Designing a nanobody against SRP54

The target is isoform 2 of signal recognition particle subunit SRP54: MVLADLGRKITSALRSLSNATIINEEVLNAMLKEVCTALLEADVNIKLVKQLRENVKSAIDLEEMASGLNKRKMIQHAVFKELVKVKVYQHYESINSVLLSPF

The starting nanobody, numbered sequentially along its chain, is: QVQLQESGGGLVQAGGSLRLSCAASGSDTSIQLMGWYRQAPGKQRELVAHSIYDLGEIYADSVKGRFTISRDNAKNTVYLQMNSLKPEDTAVYYCNAKVDGSGYTTESYWGQGTQVTVSS

The two are predicted to dock like this:
Amino acid sequence: MVLADLGRKITSALRSLSNATIINEEVLNAMLKEVCTALLEADVNIKLVKQLRENVKSAIDLEEMASGLNKRKMIQHAVFKELVKVKVYQHYESINSVLLSPF
Amino acid sequence: QVQLQESGGGLVQAGGSLRLSCAASGSDTSIQLMGWYRQAPGKQRELVAHSIYDLGEIYADSVKGRFTISRDNAKNTVYLQMNSLKPEDTAVYYCNAKVDGSGYTTESYWGQGTQVTVSS
């Protein structure tokens, strides 16, 4: 996978939250599957990708969250925190710059 | 180290079916990600399907509903059942396994490729 494609795919996955009318567990899982797939295609460590998915899900309580706008921002923030942990920017600096810009 | 042995490629008419197999062997038998990529002449290699423990199966949009990936963990073997084949499915199909390396990346292991040719 070309490095520019990783950033584009992750951004596309995060935009799916902005386009969804209702943020439920199904939408969250579909978005996370897209993020995880992009990371795996970029050869990110499999254990870290699984940990990213679990950490985002555990940080998000969809039933206790307020409006859908707040849910989207909190989910995007949680994903961003996990992307930093997997050190994608150290190996793909140009892609990390794109990913970090909207946050 | 992981060695991958592919089989099942060949020539088939459009609308037909093929089943690809990829057996993994070597010192690392706890492979959690196995899958298939393909590369048509003059095109970049593309993902066809992954089978990932705990994350399920992932398919390219162009093959959803027609291809099915499955895995026999006892044999360390992944299969790709290809139905309703089209001429645009013509490519060399590569088996891939990913194993975590040290640090933050994986190491990828690849088979030699098996040719699939779909005639009209």

All structures and effects on binding here are a prediction model's calls, not measurements.

What does His50→Leu + Thr106→Lys do to the nanobody?

Prediction: It is expected to hurt. CDR2 trades a polar ring for a hydrocarbon, and CDR3 gains a positive charge. The model cannot reliably place either this design or the start on the target, so contacts offer no explanation. The start remains the reference, the design to beat.

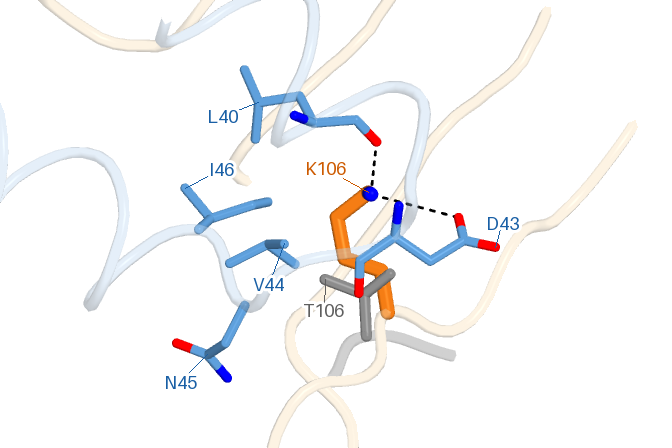
Thr106→Lys, old side chain in gray and new in orange, with target Leu40, Asp43, Val44, Asn45 and Ile46 in blue. Here and below, any dashes link polar atoms that lie close in one sampled model; the text counts only contacts that most of the models share.

How about Gln32→Ala + Ile58→Leu + Lys98→Leu + Gly103→Asn?

Prediction: This design is less likely to bind, by the model. The changes span all three CDRs and remove a positive charge, but the binding position stays unresolved, as does the cause.

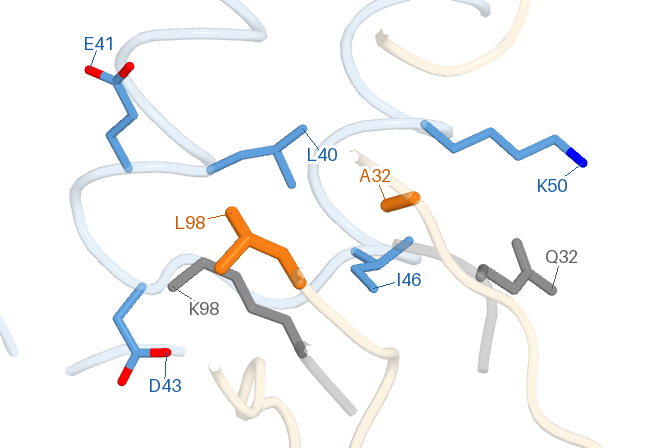
Lys98→Leu and Gln32→Ala, with target Leu40, Glu41, Asp43 and Ile46.

What follows from Leu55→Glu + Asp100→His + Thr105→Ser?

Prediction: A weaker binder is expected. CDR2 gains an acid and CDR3 loses one, again without a dependable interface to inspect.

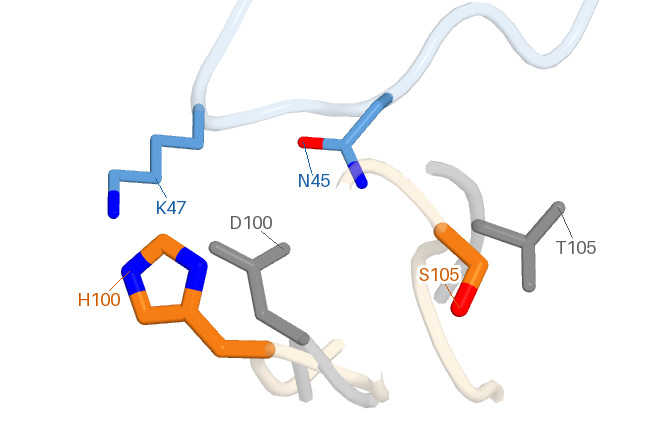
Asp100→His and Thr105→Ser, with target Asn45 and Lys47 and the old binder overlaid on the new pose.

How does Tyr53→Phe + Asp54→Glu + Leu55→Ile + Ser108→Thr fare?

Prediction: It is expected to hurt. These conservative changes, mostly in CDR2, leave the placement uncertain, and the start is still the reference.

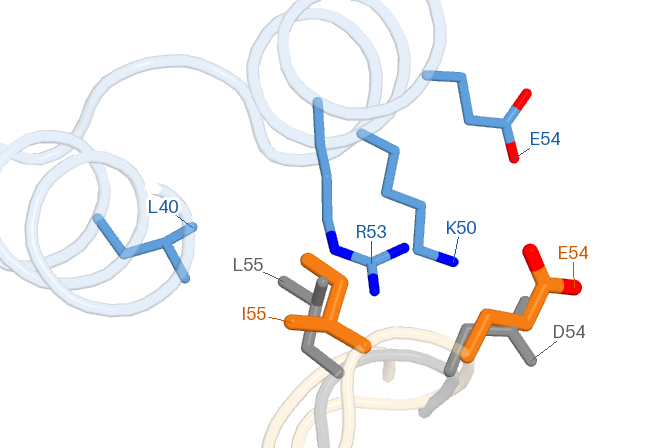
Leu55→Ile and Asp54→Glu, with target Leu40, Lys50, Arg53 and Glu54.

What about Asp54→Phe + Ile58→Asp?

Prediction: The modelled interface improves, and this becomes the reference. The nanobody now settles against a largely helical patch. In CDR2, Phe54 rests against target Val49, Lys50 and Arg53, while Asp58 grazes target Thr37. An aromatic ring plausibly suits the valine and the long hydrocarbon stems of lysine and arginine, though neither change is tested alone.

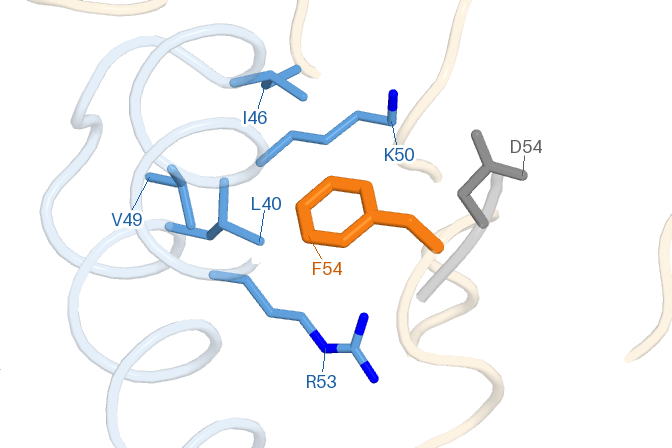
Asp54→Phe, with target Val49, Lys50 and Arg53.

What happens with Ile52→Val + Phe54→Leu + Leu55→Arg + Lys98→Arg?

Prediction: The set is predicted to destabilize the complex, and the defined placement is lost. In the reference, Ile52 meets target Leu40, Leu55 lies against target Lys33 and Cys36, and Lys98 forms a salt bridge with target Asp43. Losing the Phe54 ring or bringing a positive charge near target Lys33 could be responsible.

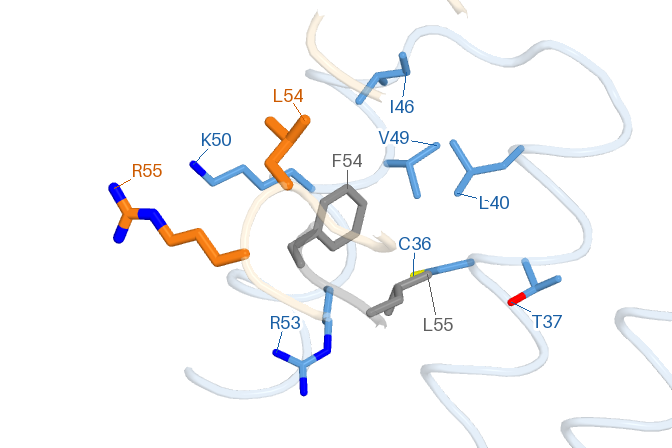
Phe54→Leu and Leu55→Arg, with target Cys36, Val49, Lys50 and Arg53.

And Leu55→Met + Lys98→Arg + Asp100→Ser?

Prediction: Binding is less likely, by the model, which finds no convincing arrangement. The reference's Asp100, in CDR3, hydrogen bonds to target Asn45 and the backbone of target Ile46 and Lys47. A shorter, neutral serine may not sustain that network in this combination.

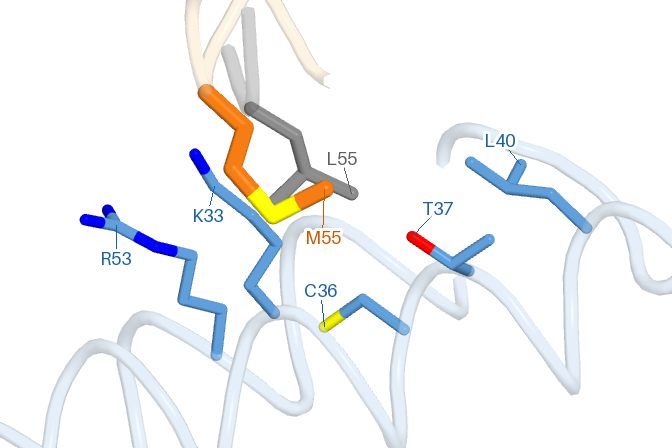
Leu55→Met, with target Lys33, Cys36 and Thr37.

Where does Phe54→Gln + Glu57→Lys + Gly101→Tyr + Gly103→Asn lead?

Prediction: It is expected to be a weaker binder, and its position is unclear. In the reference, the backbones of Glu57 and Gly103 hydrogen bond to target Lys33 and Asn45, respectively, and Gly101 brushes that asparagine. The lost ring or a new lysine near target Lys33 might contribute.

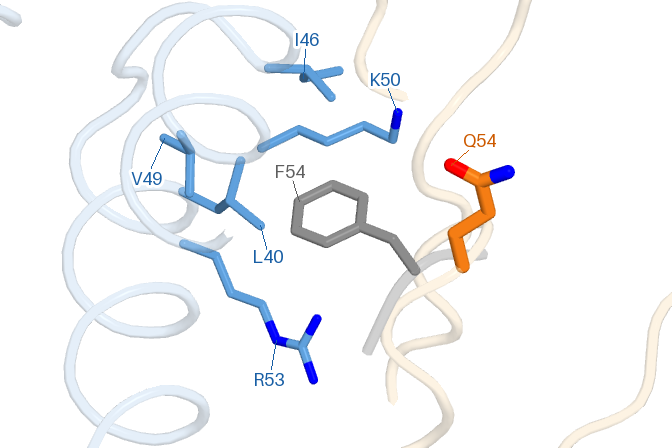
Phe54→Gln overlaid on the earlier design's pose, with target Val49, Lys50 and Arg53.

What comes of Tyr53→Thr + Phe54→Asp + Gly101→Tyr + Gly103→Ile?

Prediction: Expected binding is about unchanged, so the reference stays. The nanobody shifts. Asp54 only skims target Lys50, Thr53 makes a backbone hydrogen bond to that lysine, and Tyr101 and Ile103 make little contact. Binder Ile52 leaves target Leu40, and Leu55 moves from target Lys33 and Cys36 to Lys50. New hydrogen bonds, from Lys98 to target Leu40 and from Ser102 to target Asn45, may help offset the lost ring.

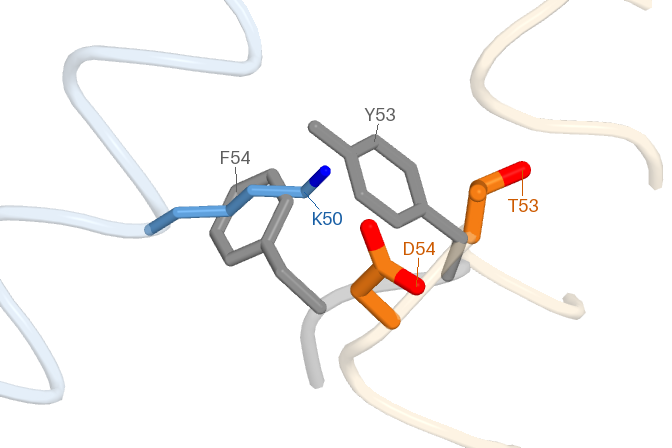
Phe54→Asp and Tyr53→Thr, with target Lys50 and the old binder overlaid on the new pose.

What is the effect of Leu33→Gly + Ile52→Val + Leu55→Met + Asp100→Ser?

Prediction: It is expected to help, and all four changes enter the reference. Met55 keeps leucine's contacts with target Lys33 and Cys36 and adds Thr37, while Val52 reaches target Ile46 as well as Leu40. Binder His50 now meets target Thr37, and Phe54 meets target Cys36.

There are costs: Gly33 in CDR1 gives up target Leu40, Ser100 loses aspartate's bonds to the target backbone, and Lys98 loses its salt bridge. A closer CDR2 fit may outweigh them. Val52, Met55 and Ser100 all appear in earlier, less favored designs, so context seems to matter.

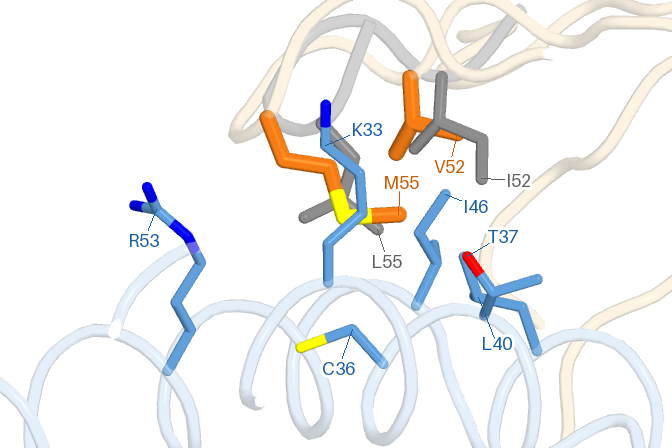
Leu55→Met and Ile52→Val, with target Lys33, Cys36, Thr37, Leu40 and Ile46.

How does Gly33→Ile + Lys98→Arg + Val99→Trp compare?

Prediction: This is expected to be a far stronger binder, and it becomes the reference. Ile33 covers target Leu40 and Ile46, hydrophobic surface that glycine hardly reaches. Where Lys98 simply leans on target Leu40, Arg98 hydrogen bonds to its backbone and forms a salt bridge with target Glu41, a double role that suits arginine's broad charged tip.

Trp99, like valine before it, only grazes target Ile46, and some contacts go, including Ser100's hydrogen bond to target Asn45. The structure points toward Ile33 and Arg98, but no change is isolated, and Arg98 also occurs in two earlier setbacks.

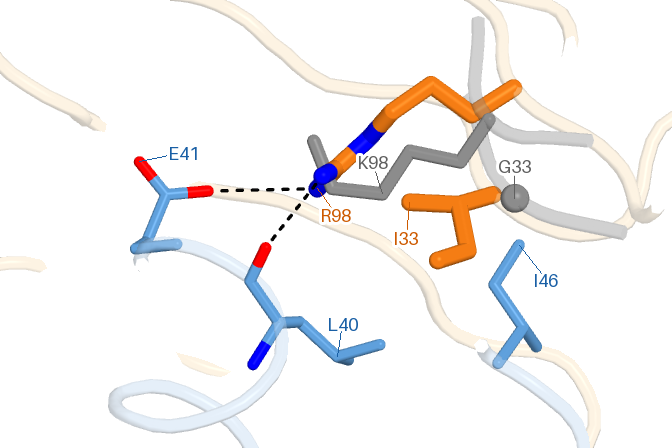
Lys98→Arg and Gly33→Ile, with target Leu40, Glu41 and Ile46.

What does Phe54→Tyr + Met55→Lys do?

Prediction: It is predicted to destabilize the complex greatly, leaving no reliable placement. The reference's Met55 nestles among target Lys33, Cys36, Thr37 and Arg53, so lysine would probably face like charges. Tyrosine's added hydroxyl may also disturb the fit next door.

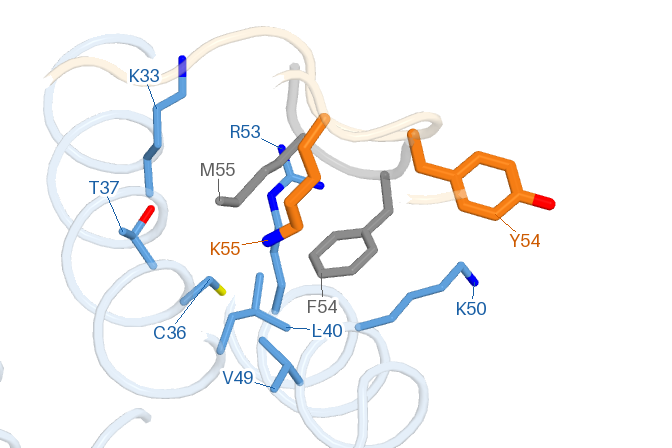
Phe54→Tyr and Met55→Lys overlaid on the earlier design's pose, with target Lys33, Cys36, Val49 and Arg53.

How about His50→Ser + Phe54→Gln + Tyr104→Ser?

Prediction: By the model, binding is far less likely. Three rings disappear: His50, hydrogen bonded to target Thr37; Phe54, against target Val49, Lys50 and Arg53; and Tyr104, against target Asn45. Smaller polar side chains presumably cannot cover the same surface, though the new placement is too uncertain to tell.

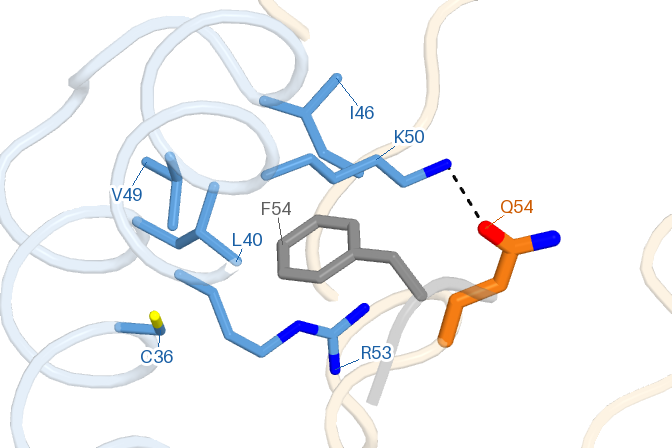
Phe54→Gln, with target Leu40, Val49, Lys50 and Arg53.

What results from Tyr53→Phe + Phe54→Tyr + Gly103→Arg + Thr106→Asn?

Prediction: The modelled interface deteriorates. Phe53 lets go of target Lys50, and Tyr54 gains bonds to the target backbone but loses Val49. Target Thr37 loses its hydrogen bond with His50 and its contact with Met55. In CDR3, Arg103 remains peripheral, while Asn106 adds hydrogen bonds to target Asp43, Val44 and Ile46. Those polar gains apparently do not repay a looser CDR2.

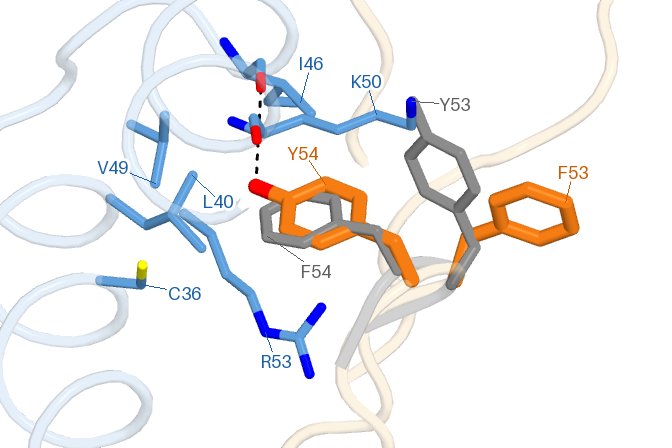
Phe54→Tyr and Tyr53→Phe, with target Ile46, Val49, Lys50 and Arg53.

And Phe54→His + Met55→Leu + Asp58→Ser + Thr106→Asp?

Prediction: These changes are expected to hurt. His54 scarcely reaches target Arg53, and Leu55 lacks methionine's contacts with target Thr37 and Arg53. Ser58 keeps a hydrogen bond to target Thr37 but leaves Lys33, and framework Tyr37 parts from target Glu41. Asp106 gains hydrogen bonds to target Asn45 and Ile46, seemingly too little to compensate.

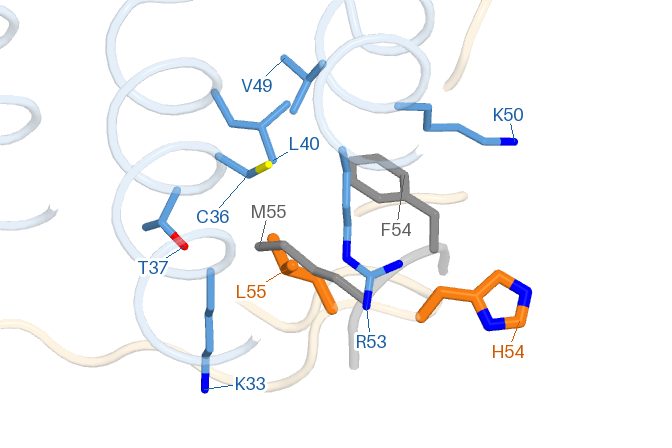
Met55→Leu and Phe54→His, with target Lys33, Cys36, Thr37 and Arg53.

What happens with Gln32→Asp + Phe54→Asp + Met55→Leu + Asp58→Leu?

Prediction: A much weaker binder is expected, with no settled position. The reference's Gln32 is only marginally in contact with target Ile46, so the likelier costs lie in CDR2: the Phe54 ring, Met55's reach and Asp58's hydrogen bond to target Thr37.

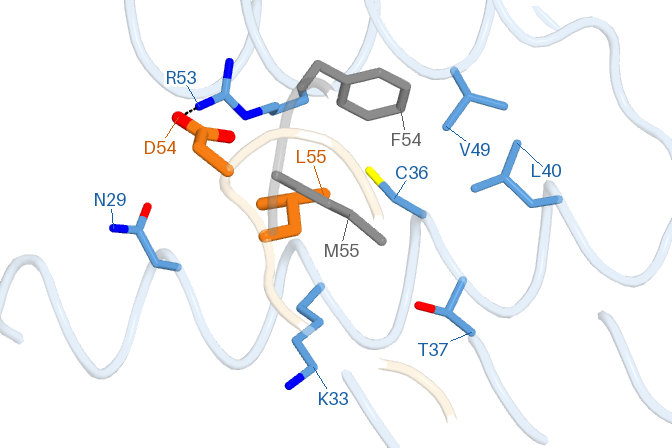
Met55→Leu and Phe54→Asp, with target Lys33, Cys36, Thr37, Val49 and Arg53.

The best design overall carries Leu33→Ile + Ile52→Val + Asp54→Phe + Leu55→Met + Ile58→Asp + Lys98→Arg + Val99→Trp + Asp100→Ser. Its interface is confidently modelled, and it is expected to be a far stronger binder than the start.

Its sequence is: QVQLQESGGGLVQAGGSLRLSCAASGSDTSIQIMGWYRQAPGKQRELVAHSVYFMGEDYADSVKGRFTISRDNAKNTVYLQMNSLKPEDTAVYYCNARWSGSGYTTESYWGQGTQVTVSS

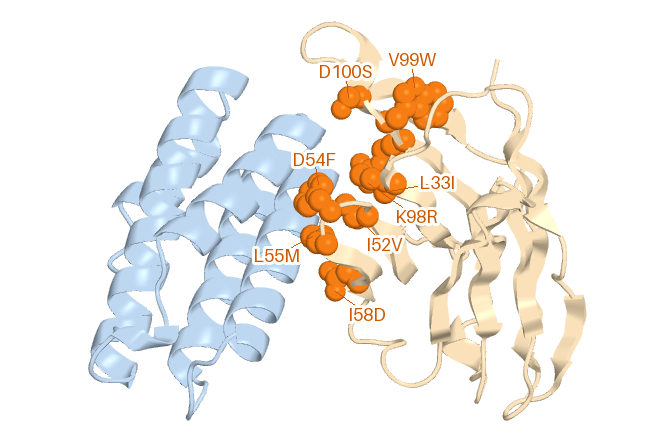
The final complex, with the target in pale blue, the binder in pale orange and side chains that differ from the start as orange spheres.

For this target, the predictions favor hydrophobic cover of its helical patch. That means aliphatic residues at binder positions 33 and 52 over target Leu40, with Ile33 also reaching Ile46; phenylalanine at 54 against target Val49, Lys50 and Arg53; and a long, neutral methionine at 55 beside target Lys33, Cys36 and Thr37.

Around that core, they favor polar partners: binder His50 and Asp58 for target Thr37, and binder Arg98 and framework Tyr37 for target Glu41. CDR3's Ser100, Tyr104 and Thr106 line the edge at target Lys47, Asn45 and Ile46, respectively.

The predictions argue against positive charge at binder position 55, stripping out interface rings, and trading CDR2's fit for extra CDR3 hydrogen bonds. No design that replaces Phe54 comes out ahead, although one draws level in a shifted pose. Because every design combines changes, these preferences are inferences rather than isolated effects.